# Recognition of a Chlamydiia host attachment protein by a helical minibinder

The starting design is a 91-residue minibinder that rests its third and fourth helices against a host attachment protein from a Chlamydiia bacterium.

Target: MTKIWVLIADSSHAEIVEVEGMGKTIHILKHFEHKKSRAKNLHLEADRPGHTNDPVGGQRHAMEPKSHPHDHERQLFATQLIEALDKAHQDKRFEQFAIIAPPTFLGDLNHSMPKQLKSALLREINHDIITIPDQKKRHDLMCKYLDLWNH

Starting design: SMEETKERILEFAKRNPEKVRKIVKRIKARKGLSKSEKYNLLYNVLYYAVENGEDADLEKAEDIALDFLFGDEEDEEFLRELAEKVKKIVQ

Co-folded model of the target and the binder:
Amino acid sequence: MTKIWVLIADSSHAEIVEVEGMGKTIHILKHFEHKKSRAKNLHLEADRPGHTNDPVGGQRHAMEPKSHPHDHERQLFATQLIEALDKAHQDKRFEQFAIIAPPTFLGDLNHSMPKQLKSALLREINHDIITIPDQKKRHDLMCKYLDLWNH
Amino acid sequence: SMEETKERILEFAKRNPEKVRKIVKRIKARKGLSKSEKYNLLYNVLYYAVENGEDADLEKAEDIALDFLFGDEEDEEFLRELAEKVKKIVQ
């Protein structure tokens, strides 16, 4: 079997691709967008920062809003992605997979990953390439990082 | 973006009305799925088609897409609107 699945993700966007023939064929299976991405939902929540907990000095103690709502939403997105991969793995859509994600989000993904799915994990690549809008460039980098360069 | 993807899906449905009509009927007839889940399934199948080519195996895409089902009320409104437009095109 030369087919693997690759999750390319950050805290706001993700895609899952199917790669065959060591990179000869790439099929895009799904994109994901976190509806409470930091820009949109933080804008709605941020209408309150001028409130009671925006202290004058710098006793701001960034601990309140940053430690719970944003971390929770990021972790929920990571869980959503892992649940999709786990379901597909249980249905035998792939035998092995790889992840390309920035370090904080990669940690969230690993935290949510059940052991059986983790045993199918080939590689974890610590990069944020989902932000590259050019699909061909993004997939070329994916293949480079995963050594899937097939001629 | 989702808006660009929506436009590509509608264009695909216009170019392939018979194929899309069949998948709409198949998804509509499924038992054990909520209306929201059917909208989501339709979107994922059509997304696969526009990203991977007009000769893509939409039955395979449907089976894989069942693994990606999720719920989000904001996404549900977008998905419902898209499903309604697709249905009109292939009616």

From helix 3, Tyr47, Tyr48, Glu51 and Asn52 line the target strand running from His27 to His31, and Asn44 hydrogen-bonds to target Lys30. From helix 4, Ile64 meets target Trp5, while Phe68 lies among target Trp5, Ile16, Leu29, Lys30 and Ala84. Salt bridges join binder Lys60 to target Glu18 and binder Asp67 to target Arg93.

All structures and effects described here come from computation, not from experiment. Each mutant is built from the running best and compared with it, and all substitutions are in the binder.

## Y43E and N52T

With Y43E and N52T, predicted affinity decreases sharply. The mutant cannot be placed reliably on the target. Binder Tyr43 has no lasting contact, but Asn52 lies against target His27 and Ile28 and hydrogen-bonds to the Ile28 backbone. A shorter, branched threonine may be unable to reach that backbone.

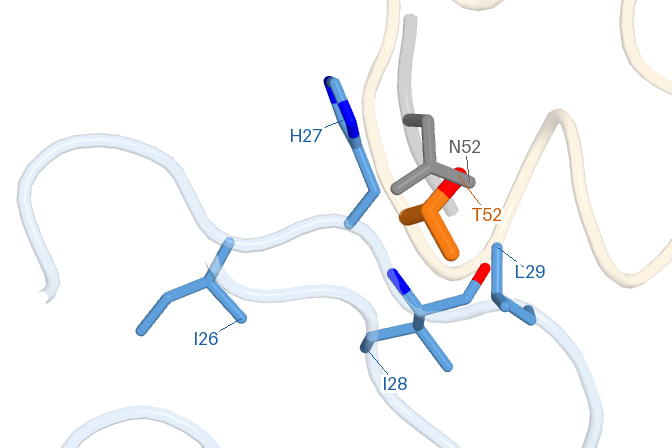
N52T is overlaid on the earlier pose near target His27 and Ile28, with the old side chain gray, the new one orange and target residues blue. These views use one predicted model apiece and draw its polar contacts as dashes; the text counts only contacts that most of the models share.

## Y43L and I64L

Y43L with I64L is predicted to diminish binding greatly, leaving the docking uncertain. Of the two original residues, only Ile64 steadily engages the target, at Trp5. Leucine is equally hydrophobic but branches differently, so shape may matter here, although the change at position 43 could also contribute.

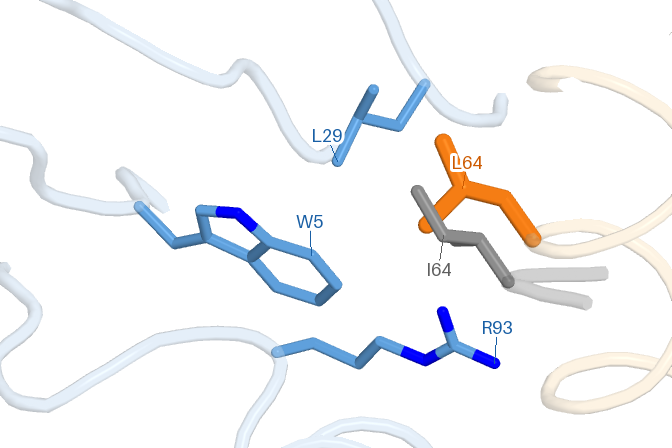
I64L is shown with target Trp5, Leu29 and Arg93.

## N52A and F68Y

The mutant carrying N52A and F68Y comes out far behind in the prediction. No dependable complex emerges. Alanine lacks the amide with which Asn52 can bond to the target backbone, and tyrosine brings a hydroxyl into the largely nonpolar site of Phe68. Either could be costly.

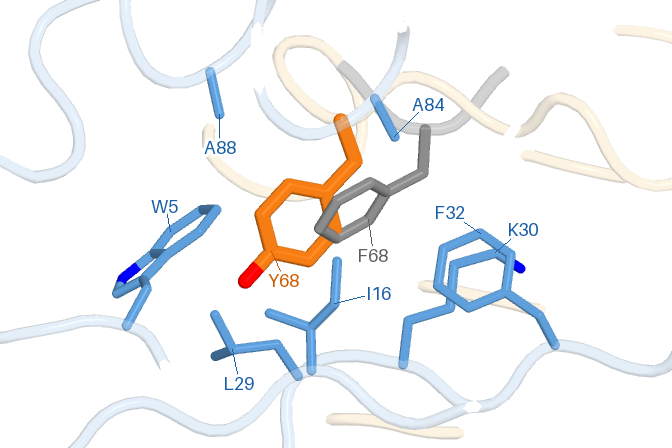
F68Y is overlaid on the earlier pose among target Trp5, Ile16, Leu29 and Ala84.

## F68Y and E74R

Pairing F68Y with E74R gives a mutant predicted to bind much more weakly. Its position on the target is unresolved. Asn52 is intact this time, which adds suspicion to the tyrosine, but E74R also puts a positive charge where Glu74 grazes target Lys35.

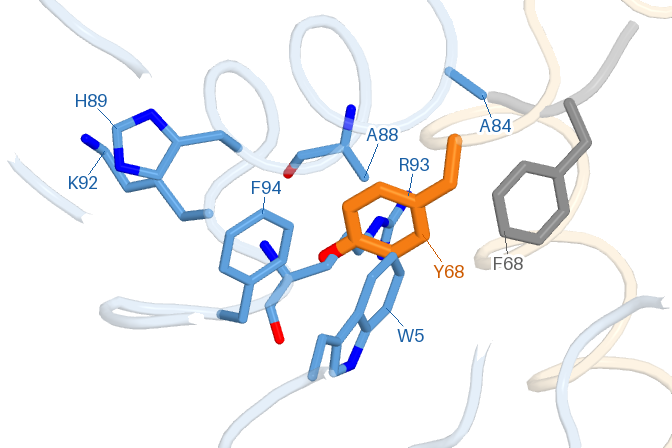
F68Y is superimposed on the earlier pose near target Trp5, Ala84 and Ala88.

## I64G and F68Y

Predicted affinity decreases steeply with I64G and F68Y. The model finds no convincing arrangement. Both binder residues that cover target Trp5 change at once, and glycine, besides removing a side chain, tends to loosen helices.

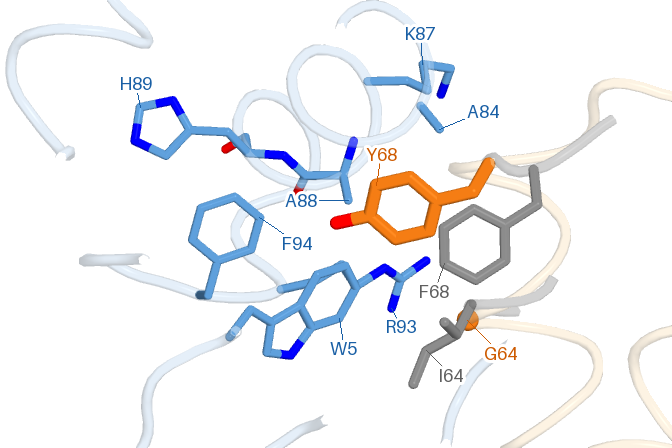
F68Y and I64G are overlaid on the earlier pose near target Trp5, Ala84 and Arg93.

## Y47A and F68L

Y47A together with F68L is predicted to boost binding, and this mutant becomes the running best. Ala47 gives up the tyrosine's contacts with target Ile28 through His31. Leu68 keeps those of the phenylalanine with target Trp5, Leu29, Lys30 and Ala84, losing Ile16.

Binder Phe70 now reaches target Lys87 and binder Asp72 hydrogen-bonds to target Gln80, while a backbone hydrogen bond between binder Asp63 and target Arg93 disappears. Smaller side chains may let the binder settle differently, but the credit cannot be divided between them.

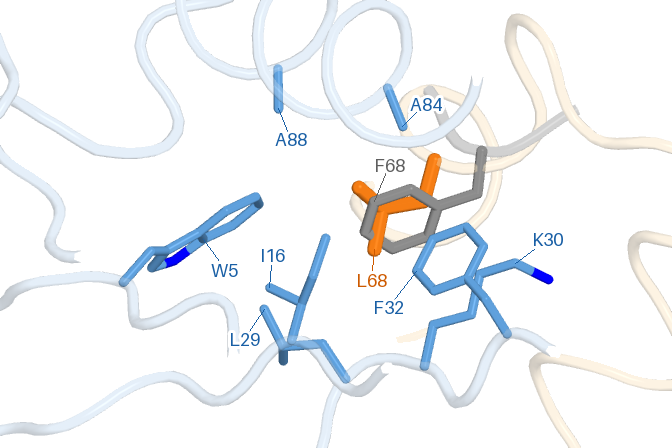
F68L is shown among target Trp5, Ile16, Leu29, Lys30 and Ala84.

## L68R, L69M and E73K

Combining L68R, L69M and E73K is predicted to diminish binding severely. The pose becomes unreliable. Binder Leu69 and Glu73 only brush the target, whereas Leu68 occupies the hydrophobic patch. Arginine there would probably bury a positive charge beside target Lys30.

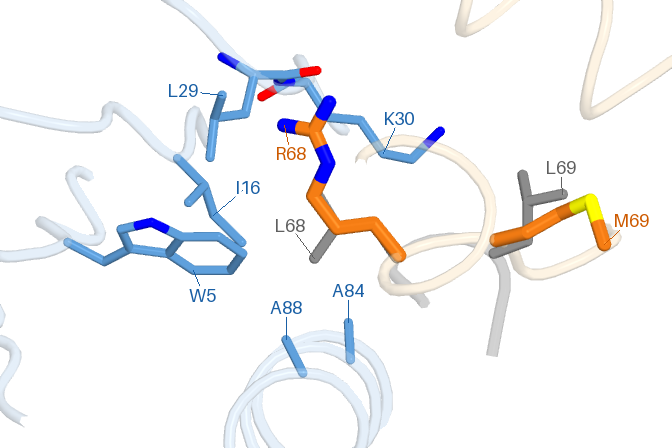
L68R and L69M are overlaid on the earlier pose near target Trp5, Leu29 and Lys30.

## M2R and I64M

With M2R and I64M, the design falls far behind in the prediction and has no well-defined docking. Binder Met2 merely skims target Glu33, while Ile64 sits against target Trp5 and Leu29. A long, flexible methionine may fit that surface less well than compact isoleucine.

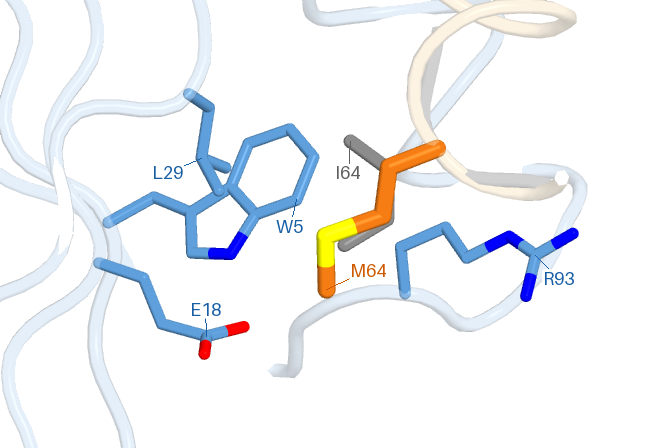
I64M is shown with target Trp5, Glu18, Leu29 and Arg93.

## I64M and E73Y

When I64M is paired with E73Y, predicted affinity again decreases greatly. No trustworthy pose is found. Binder Glu73 hardly meets target Gln80, so the shared methionine is the simplest explanation for this result and the preceding one, though it is never tested alone.

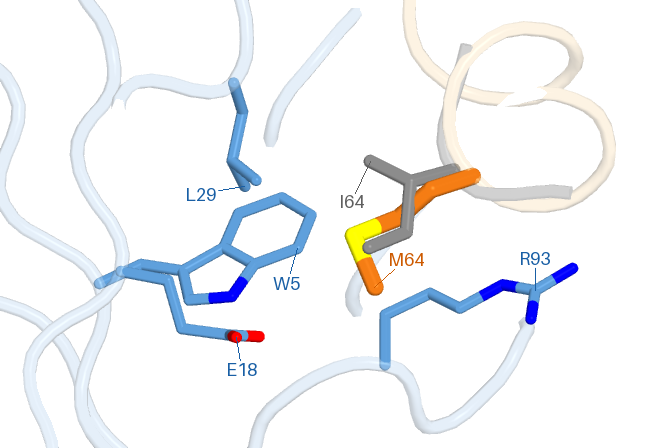
I64M appears beside target Trp5 and Leu29.

## M2Q and D67W

The M2Q and D67W mutant is predicted to bind far more weakly. Its placement is uncertain. In the running best, Asp67 lies against target Lys87, Ala88 and Asp91 and forms salt bridges with Lys87 and Arg93. These seem to offset the like charge of Asp91, and a bulky, neutral tryptophan cannot supply them.

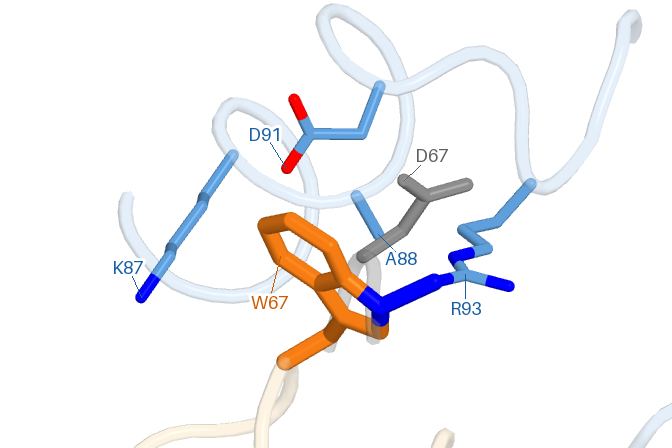
D67W is shown with target Lys87, Ala88, Asp91 and Arg93.

## F12A, N52A and L68Y

F12A, N52A and L68Y together come out far behind in the prediction, without a credible complex. The mutant removes the Asn52 side chain from the target strand and again puts tyrosine in the hydrophobic patch. Binder Phe12 has no steady target contact, but its loss could affect the binder's own fold.

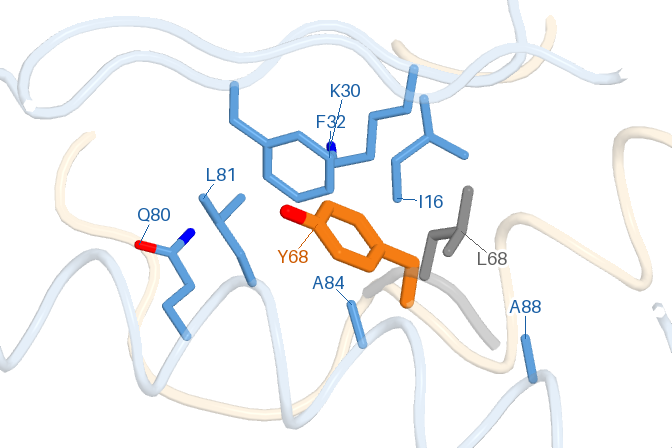
L68Y is overlaid on the earlier pose near target Ile16, Lys30, Phe32 and Ala84.

## N40E, I64V and L68V

Predicted affinity decreases markedly with N40E, I64V and L68V. The binding mode cannot be established. Binder Asn40 is only marginally in touch with target Lys30, but the valines shorten both side chains over target Trp5 and Leu29. They may leave the patch underfilled, and valine also suits helices poorly.

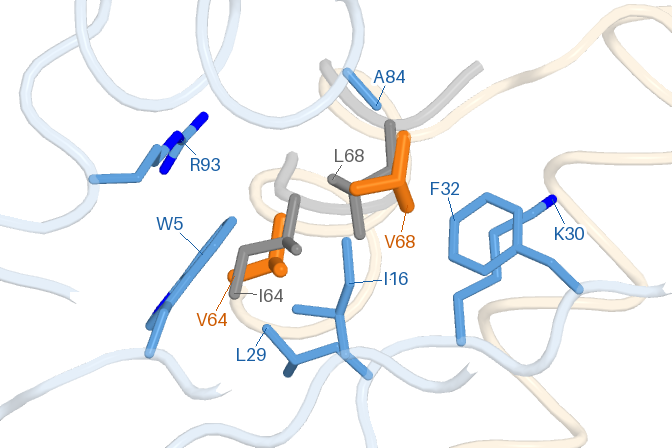
L68V and I64V are shown near target Trp5, Ile16 and Leu29.

## D63L and E73D

With D63L and E73D, predicted affinity increases, making this the running best. Leu63 grazes target Arg93 just as the aspartate does, and Asp73 has no steady contact, so the substituted residues do not themselves explain the gain.

Elsewhere, binder Leu68 trades target Leu29 for Ile16 and gains a backbone hydrogen bond to target Lys30. Binder Phe70 shifts from target Glu83 toward Phe32, and binder Asn44 loses its bond to Lys30.

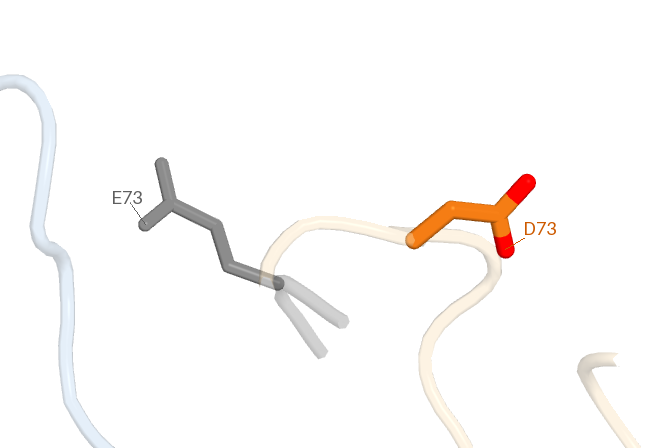
E73D is shown with the old binder laid onto the new pose and no target residue near enough to draw.

## Y48H, D67E and F70W

The combination of Y48H, D67E and F70W is predicted to diminish binding greatly. No reliable pose remains. Histidine offers less nonpolar surface to target Leu29, glutamate extends its charge farther near target Asp91, and tryptophan enlarges a ring already against target Phe32, Gln80 and Leu81. Any of these could be responsible.

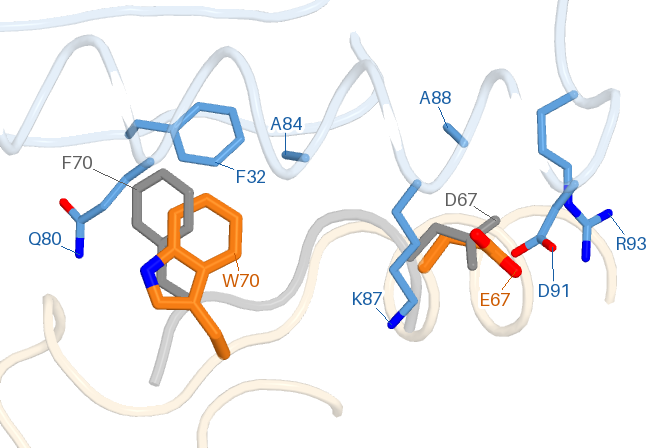
D67E and F70W are shown near target Phe32, Gln80, Lys87, Asp91 and Arg93.

## L63D, F70V and V90I

L63D, F70V and V90I yield a mutant predicted to bind more tightly, which becomes the running best. Val70 rests against target Glu83 and Lys87, away from the phenylalanine's site. The restored Asp63 still only skims target Arg93, and Ile90, like the valine it replaces, has no steady contact.

Target Lys30 regains its hydrogen bond with binder Asn44 and forms a salt bridge with binder Asp72, while losing the bond to the Leu68 backbone. A salt bridge from binder Asp75 to target Lys35 also goes. A smaller residue at 70 may help the loop reposition, though its effect is not isolated.

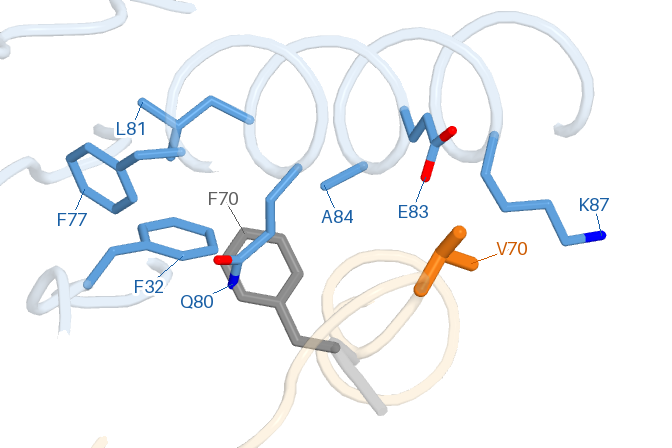
F70V is shown with target Phe32, Gln80, Leu81, Glu83 and Lys87.

## Y48R and N52Q

Y48R with N52Q lands far behind in the prediction. Arg48 still lies against target Leu29, but Gln52 hydrogen-bonds to target His27 instead of the Ile28 backbone, which binder Glu51 takes over. The Asn44 bond to target Lys30 and the Lys60 salt bridge to target Glu18 vanish, and binder Lys60 approaches the like-charged target Lys3. The longer side chains may displace the binder along the strand.

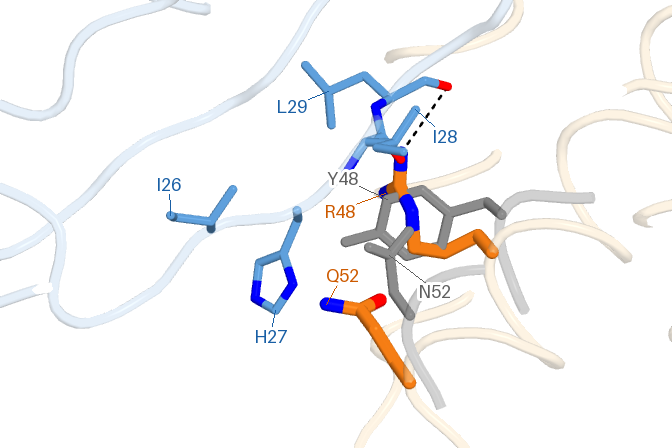
N52Q and Y48R are shown beside target Ile26 through Leu29.

## Y48S and D72T

Introducing Y48S and D72T is predicted to weaken binding substantially. Ser48 loses the tyrosine's contact with target Leu29 and only grazes Ile28, while neutral Thr72 cannot keep the salt bridge to target Lys30. Binder Leu68 picks up Leu29, which apparently does not compensate, and binder Val70 leaves target Glu83.

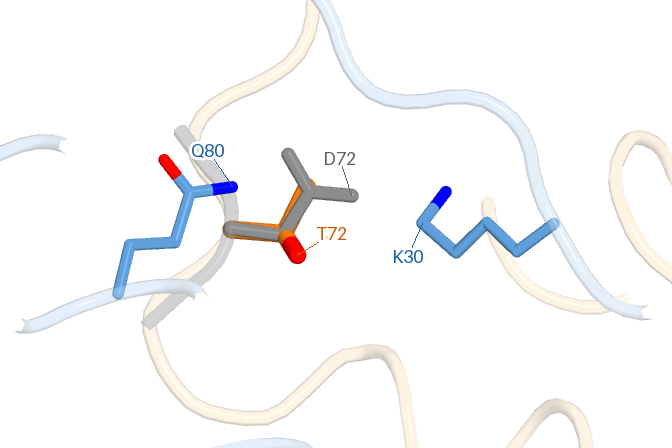
D72T is shown with target Lys30 and Gln80.

## D63Q, V70N and G71Y

With D63Q, V70N and G71Y, predicted affinity decreases. Asn70 leaves target Glu83 and Lys87 to hydrogen-bond with Gln80, Gln63 stays peripheral, and Tyr71 finds no steady partner. Target Lys30 regains the bond to the binder's Leu68 backbone but loses both Asn44 and Asp72, and binder Asp75 again pairs with target Lys35. This roughly reverses the earlier rearrangement, suggesting that side-chain bonds to Lys30 are the better bargain.

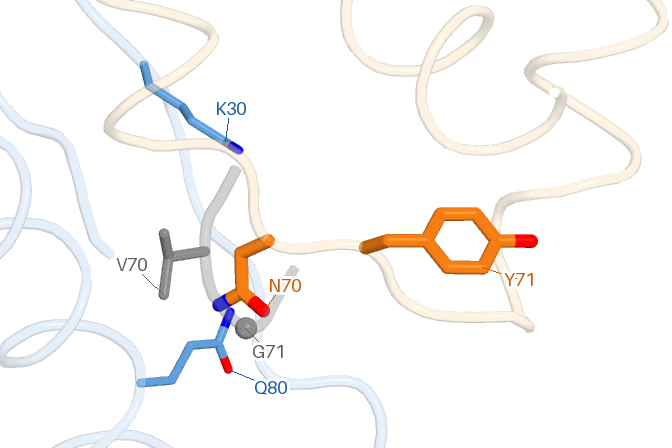
V70N and G71Y are shown near target Lys30 and Gln80, with the old binder laid onto the new pose.

## What the target wants from a binder

The best design overall carries Y47A, F68L, F70V, E73D and V90I. It is predicted to bind far more tightly than the start, with a confidently modelled interface.

Final design: SMEETKERILEFAKRNPEKVRKIVKRIKARKGLSKSEKYNLLYNVLAYAVENGEDADLEKAEDIALDLLVGDDEDEEFLRELAEKVKKIIQ

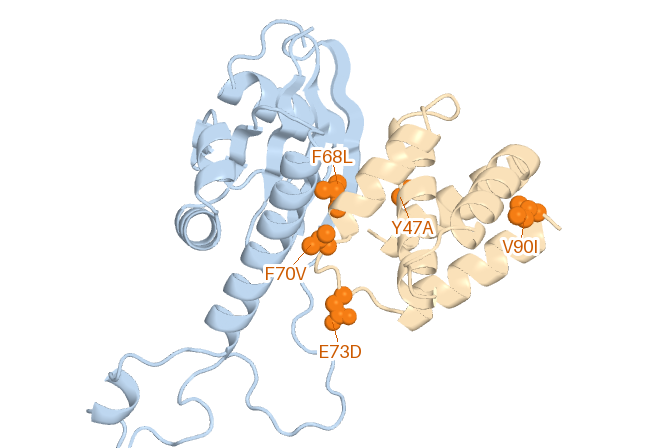
The final complex shows the target in pale blue and the binder in pale orange, with side chains that differ from the start as orange spheres.

Because substitutions always come in groups, preferences at single positions are inferences. The predictions favor a hydrophobic center of closely matched size: binder Ile64 over target Trp5 and Leu29, Leu68 against target Ile16, Lys30 and Ala84, and the Tyr48 ring on target Leu29. Binder Asn52 appears to have the length needed to bond with the target's Ile28 backbone. Smaller nonpolar residues are accommodated at binder positions 47 and 70.

Around this center, the predictions favor complementary charges. Binder Asp67, Asp72, Glu74 and Asp75 pair with target Arg93, Lys30, Lys35 and Arg38 respectively. Binder Lys60 meets target Glu18, and binder Asn44 gives target Lys30 a further partner.

The predictions argue against tyrosine, arginine or valine at binder position 68, and against neutralizing Asp72. They also discourage replacing Tyr48, Asn52, Ile64 or Asp67, where even conservative substitutions appear only in mutants predicted to bind far more weakly.